The target is the thiosulfate oxidation carrier complex protein SoxZ from a Rhodospirillales bacterium.

Target sequence: MKPETPRIDMPRTAQAGEIIRILTKIRHPMETGWRRGGDGKKVPRNRINKFVCDFNGKEVFSADFHSGVSADPYLVFHAKVSGTGTYNFKWEADDGKVFTASAPITTVGV

Starting nanobody, numbered sequentially like the target: QVQLVESGGGVVQPGRSLRLSCAASGSISRIQLMGWYRQAPGKQRELVASIQVFVGSTNYADSVKGRFTISRDNSKNTMYLQMNSLKPEDTAVYYCYAERGIFIGDPDPDEDNYWGQGTQVTVSS

Predicted structure:
């Protein structure tokens, strides 16, 4: 499903204890349930409702997506880098689908 | 492609100062870390200082803490290294370094990092 492909933009390296900026986006229509398609039929509601980011399995950020979030939701957040490891990203949708991405980070400056 | 051009090297006496510049050009929008490395004859290239482009946080090698200051001018896409209280041990070729961030969702370019050609700093009495 190319339209629901996650996008992440973040540093590759940081010092342990450093704050980094993480940009996340997922291409998703965020259908409200009130739009009518080109055939005149109502397009069913389908929205991303939750985002979670963990680092090595421990949650570092989460957000609930409520009414007013437009298509292709975009989140920017900051995270303190505790060490070398992997950030995992998860988006959950109303229809039960889950979308994921992972990005490694390496600490330097020992 | 990213191009890094250093300037500001030279020969100075101990205790004096130099300011290095690194001008970055090309496809620089994905660069998230910049820094300075140095290599003295017969030694491995070592990190001197780095700066996170967006958050501005800095990191320094212990040997230069309190003497060197890294900074960046976003409007000129130029990074600087102010080197105060220079010692003979600081004699080295200094390289500008840039590192592209992780970009998930599309194929990455072939290169993750970029180096300048280097500028010589010589500290001698």
């Amino acid at each position: 499903m190319k339209p629901e492909t996650p996008r992440i933009d973040m540093p590759r390296t940081a010092q342990a204890g450093e704050i980094i900026r993480i940009l996340t986006k997922i291409r998703h229509p965020m259908e409200t349930g009130w739009r009518r398609g080109g055939d005149g039929k109502k397009v069913p509601r389908n929205r991303i409702n939750k985002f979670v980011c963990d680092f090595n399995g421990k949650e570092v950020f989460s957000a609930d997506f409520h009414s007013g979030v437009s298509a292709d939701p975009y989140l920017v957040f900051h995270a303190k880098v505790s060490g070398t490891g992997t950030y995992n990203f998860k988006w959950e949708a109303d229809d039960g689908k889950v979308f994921t991405a992972s990005a490694p980070i390496t600490t330097v400056g020992v | 492609q990213v191009q890094l051009v250093e300037s500001g090297g030279g020969v100075v006496q101990p205790g004096r100062s130099l300011r290095l510049s690194c001008a970055a050009s090309g496809s620089i929008s994905r660069i998230q870390l910049m820094g300075w490395y140095r290599q003295a004859p017969g030694k491995q290239r070592e990190l001197v200082a780095s700066i996170q482009v967006f958050v501005g946080s800095t990191n320094y090698a212990d040997s230069v803490k309190g003497r060197f200051t890294i900074s960046r001018d976003n409007s000129k896409n130029t990074m600087y290294l102010q080197m105060n209280s220079l010692k003979p041990e600081d004699t080295a070729v200094y390289y500008c370094y840039a590192e592209r961030g992780i970009f998930i969702g599309d194929p990455d370019p072939d290169e993750d990092n970029y180096w300048g050609q280097g500028t010589q700093v010589t500290v001698s009495s």

All structures and binding changes here are computed predictions, not laboratory measurements.

Trial 1 is Q32->A in CDR1, where the glutamine hydrogen-bonds to target D9 and touches M10 and P11. With this edit, predicted binding comes out about equal to the parent's, so the parent stays. Alanine keeps only the P11 contact, suggesting that the hydrogen bond contributes little.

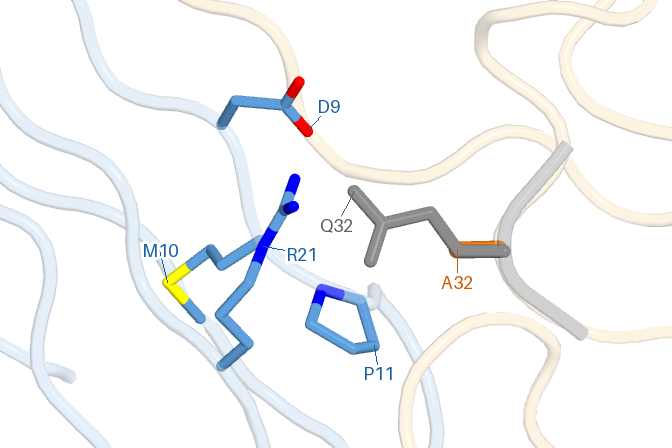
Q32->A near target D9, M10 and P11, with the old side chain gray, the new one orange and target residues blue. Dashes in these pictures mark polar contacts in a single prediction; the discussion ignores those that don't recur across predictions.

Trial 2, V55->F, changes a CDR2 valine resting against target I20 and R21. The variant's predicted affinity falls sharply, and the edit is dropped. No reliable bound pose emerges; perhaps the ring needs more room than this spot offers.

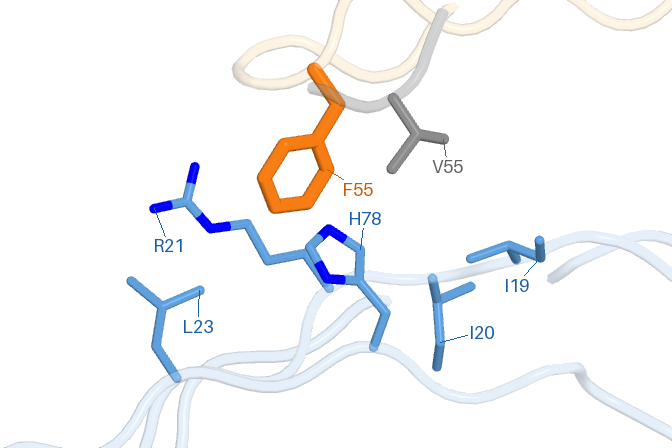
V55->F with target I20, R21 and H78.

Trial 3 is G105->R in CDR3, where the glycine only grazes target T5, P6 and R7. The prediction is a large regression from the parent, which stands. The complex cannot be modelled with confidence. Arginine may be repelled by target R7, or the loop may need glycine's small size and flexibility.

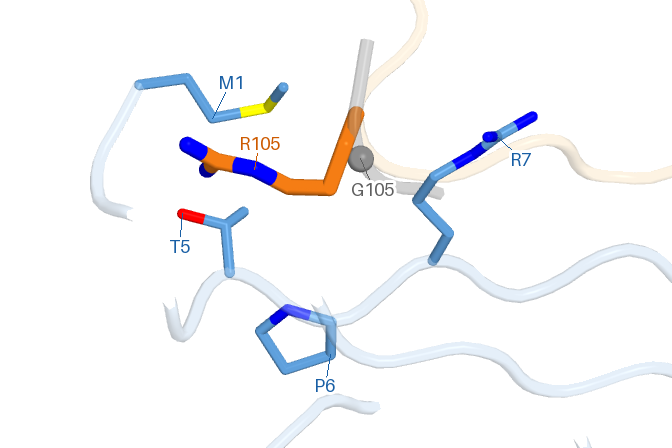
G105->R with target T5, P6 and R7.

Trial 4, Q52->F, replaces a CDR2 glutamine that hydrogen-bonds to the backbone of target T13 and touches E18. We'd expect binding to be far weaker than the parent's, so glutamine stays. There is no dependable pose to inspect, but phenylalanine cannot make that hydrogen bond and probably fits poorly among polar groups.

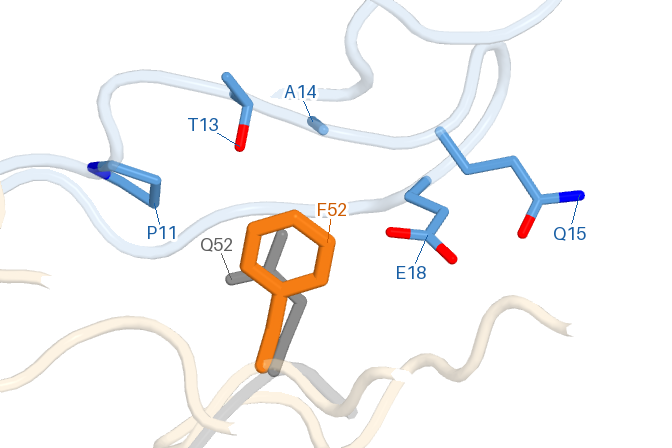
Q52->F with target T13, Q15 and E18.

Trial 5 is D112->Y in CDR3, where the aspartate forms a salt bridge with target R12. Modelled binding comes out stronger, and this variant becomes the parent. Tyrosine lies against R12, while binder L33 and L47 gain contacts with target T13 and V110, and binder N59 hydrogen-bonds to target Q15. An aromatic face can pair favorably with arginine's positive charge, which may outweigh the lost salt bridge.

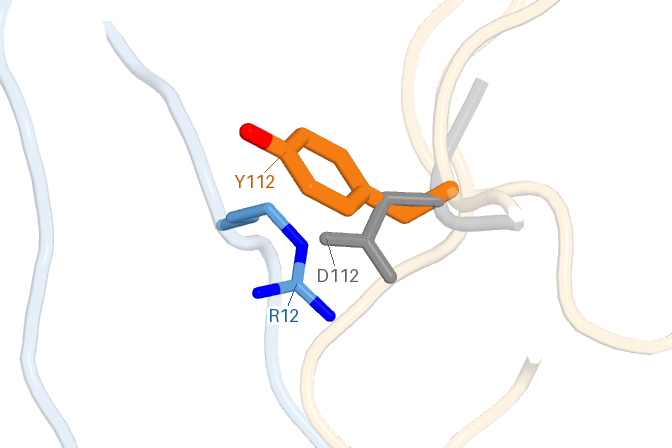
D112->Y with target R12.

Trial 6, F54->V, shrinks a CDR2 residue that leans on target R21. Predicted affinity increases, and the edit is carried forward. Valine still touches R21, and binder Q32 loses contact with target M10. These contacts do not explain the gain, though the ring is evidently dispensable here.

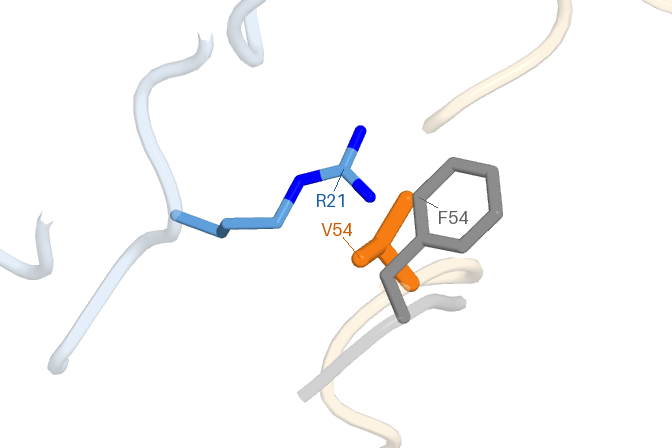
F54->V with target R21.

Trial 7 combines S57->K + N59->V in CDR2. The serine hydrogen-bonds to target E18, and the asparagine to target Q15. The computed result is a large step back, and neither edit is kept. No trustworthy pose is found. Losing short hydrogen-bonding side chains may cost more than lysine's attraction to E18 repays, but the edits cannot be judged separately.

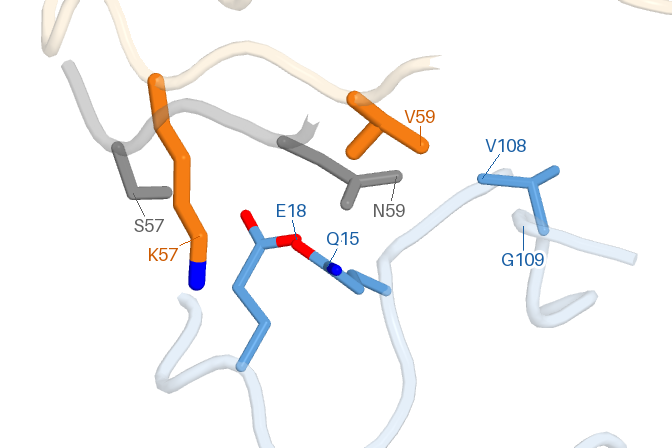
S57->K + N59->V with target Q15 and E18.

Trial 8 is I102->M in CDR3. The isoleucine pairs backbone to backbone with target M10 and touches M10, R12 and P104. We'd expect binding on par with the parent's, and isoleucine stays. Methionine preserves all these contacts, so another hydrophobic side chain of similar size seems to serve equally well.

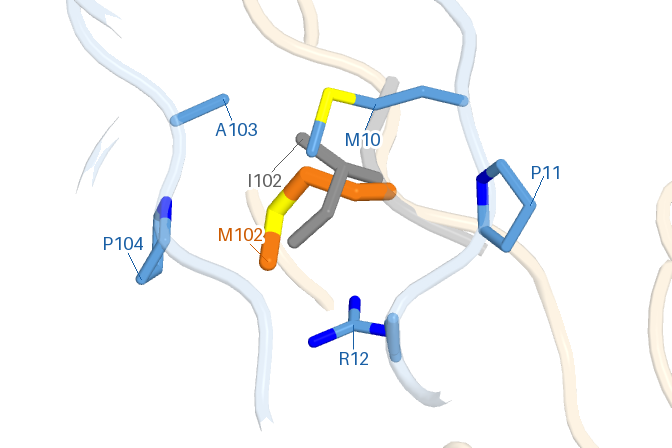
I102->M with target M10, R12 and P104.

Trial 9, I104->R, changes a CDR3 residue that pairs with the backbone of target I8 and nestles against that residue. Predicted binding comes out much weaker, so the parent is retained. The variant has no convincing pose. A long, charged side chain probably suits this hydrophobic contact poorly, especially with target R7 nearby.

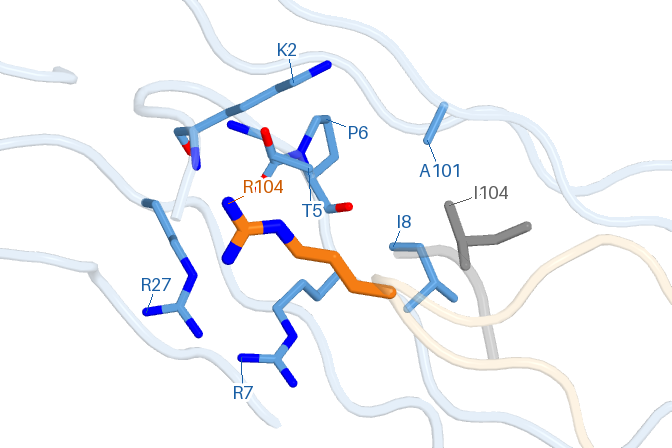
I104->R laid onto the parent's pose, with target R7, I8 and A101.

Trial 10 is G105->Y + Y112->M. The glycine brushes target P6 and R7, and the tyrosine rests on target R12. Computed affinity decreases steeply, and both edits are discarded. Binder Y105 reaches target T5 and R7, and binder M112 still touches R12, so contacts alone do not explain the drop. Replacing the glycine was also costly in trial 3, but losing the ring at 112 could contribute.

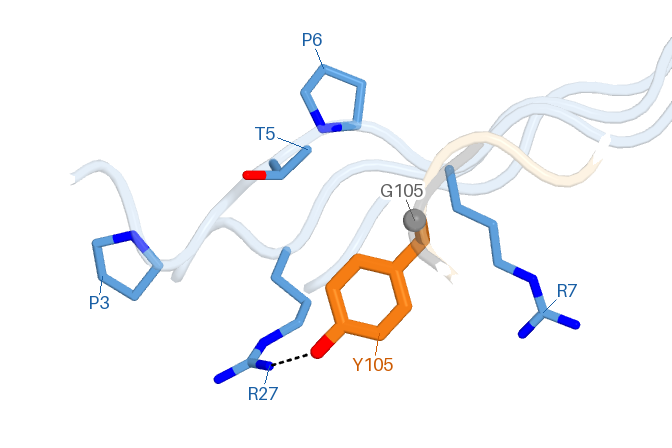
G105->Y with target T5, P6 and R7.

Trial 11, L33->Q, replaces a CDR1 leucine touching target T13. The prediction is a regression from the parent, so leucine stays. Glutamine hydrogen-bonds to T13, but binder Q52 loses a hydrogen bond to target E18, and the backbones of binder R100 and G101 lose theirs to target R12. The new bond seems to come at the expense of the surrounding fit.

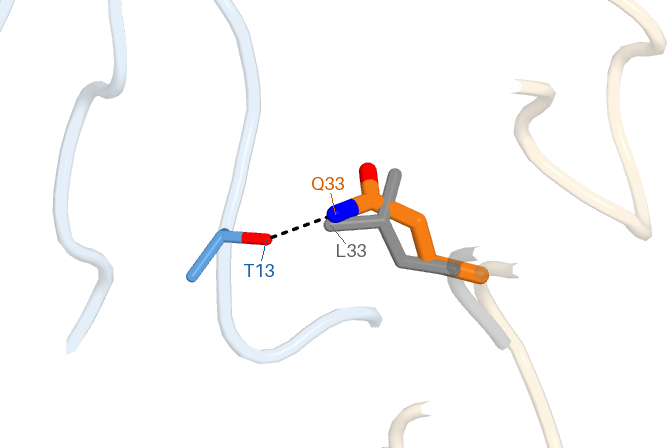
L33->Q with target T13.

Trial 12 is I102->W + F103->Y. The isoleucine contacts target M10, R12 and P104, and the phenylalanine lies against target D9. We'd expect stronger binding than the parent's, and the pair is carried forward. Tryptophan keeps those contacts and the backbone pairing, adds target A103, and hydrogen-bonds to the backbone of target P104. Tyrosine stays against D9, while binder Q32 and I104 pick up target M10 and A103, respectively. Fuller coverage of this patch plausibly helps, though neither edit is tested alone.

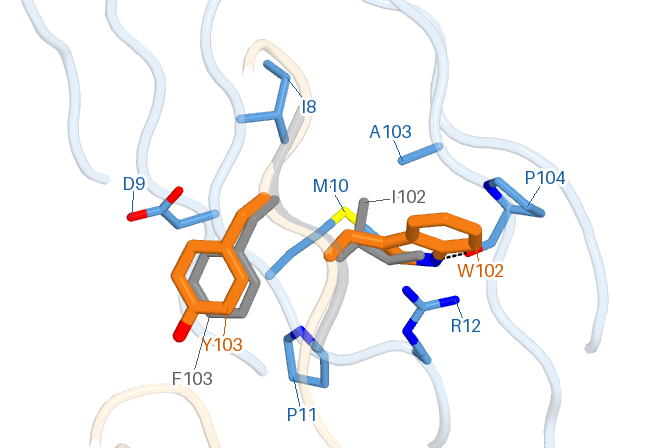
I102->W + F103->Y with target D9, M10, R12, A103 and P104.

Trial 13, E99->V, replaces a CDR3 glutamate that touches target R12 and hydrogen-bonds to both the side chain and backbone of T13. Modelled binding comes out far weaker, and the edit is dropped. No pose is predicted with confidence. Valine's side chain cannot accept hydrogen bonds, so the binder likely loses an anchor.

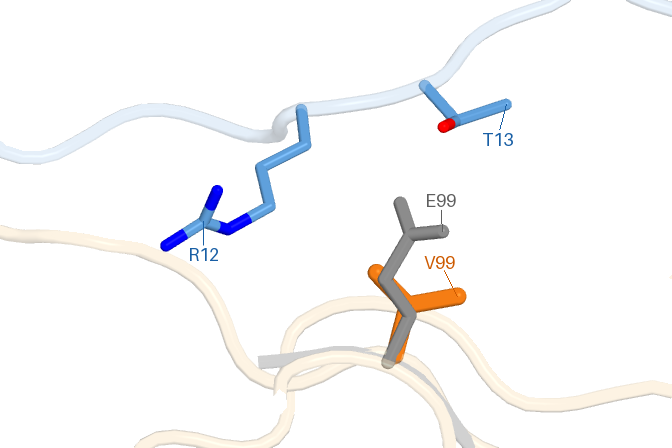
E99->V laid onto the parent's pose, with target R12 and T13.

Trial 14 is Q52->N + W102->Q. The glutamine touches target P11 and hydrogen-bonds to E18 and the T13 backbone; the tryptophan covers target M10, R12, A103 and P104. Predicted affinity drops greatly, and the parent stands. Binder N52 keeps only its bond to E18. Binder Q102 adds a hydrogen bond to the target P11 backbone but loses A103. Shorter reach at 52, less hydrophobic surface at 102, or both could be responsible.

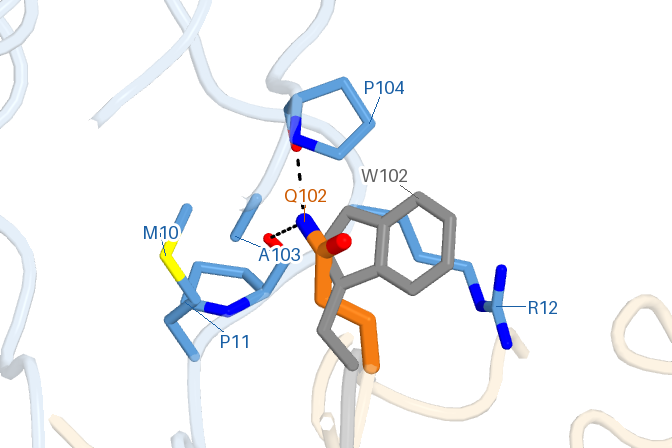
W102->Q with target M10, P11, R12, A103 and P104.

Trial 15, L33->I, swaps the leucine beside target T13 for its isomer. The computed outcome is a step down from the parent, so leucine remains. Isoleucine still touches T13, but binder Q52 loses target P11 and trades its hydrogen bond to the T13 backbone for one to the I19 backbone. Since both replacements at 33 disturb Q52, leucine's shape may help position that neighbor.

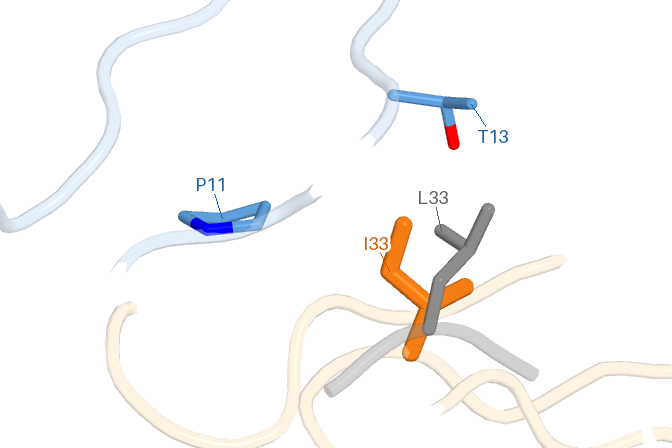
L33->I with target P11 and T13.

Trial 16 is E99->F + I104->T. The glutamate hydrogen-bonds to target T13 and touches R12, while the isoleucine sits against target I8 and A103. We'd expect binding to be much weaker than the parent's, and neither edit is kept. No reliable pose is available. The pair removes a polar anchor and reduces a hydrophobic contact, and either could matter, as trials 9 and 13 suggest.

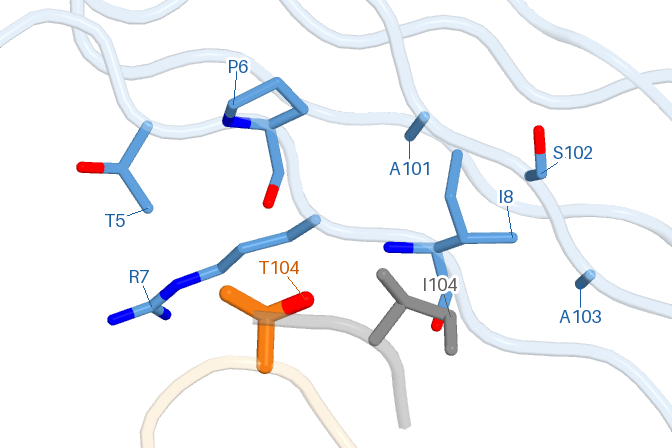
I104->T laid onto the parent's pose, with target I8, A101 and A103.

The best design comes from trial 12. It carries F54->V + I102->W + F103->Y + D112->Y and is predicted to bind far better than the starting nanobody, with a confidently modelled interface.

Final sequence: QVQLVESGGGVVQPGRSLRLSCAASGSISRIQLMGWYRQAPGKQRELVASIQVVVGSTNYADSVKGRFTISRDNSKNTMYLQMNSLKPEDTAVYYCYAERGWYIGDPDPDEYNYWGQGTQVTVSS

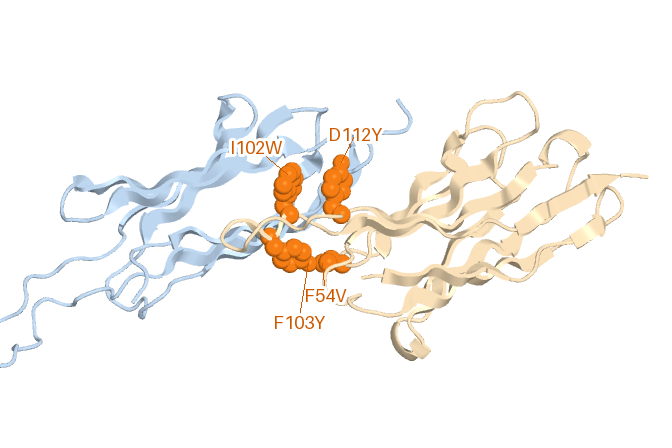
The final complex, with the target pale blue, the binder pale orange and side chains that differ from the start as orange spheres.

Against SoxZ, the predictions favor a CDR3 whose residues 102 and 104 pair backbones with target M10 and I8. On the binder, they favor hydrophobic side chains there, with I104 retained and W102 accompanied by Y103, and tyrosine over aspartate at 112, facing target R12. Around target T13, Q15 and E18, they favor the hydrogen bonds of binder E99 and Q52, supported by L33, and probably the short polar S57 and N59. Valine suits binder positions 54 and 55, near target R21 and I20, while binder Q32 tolerates trimming to alanine.

The predictions argue against phenylalanine at binder positions 52, 54 and 55, arginine at 104, bulky replacements for G105, hydrophobic replacements for E99, and even the isomer swap at L33.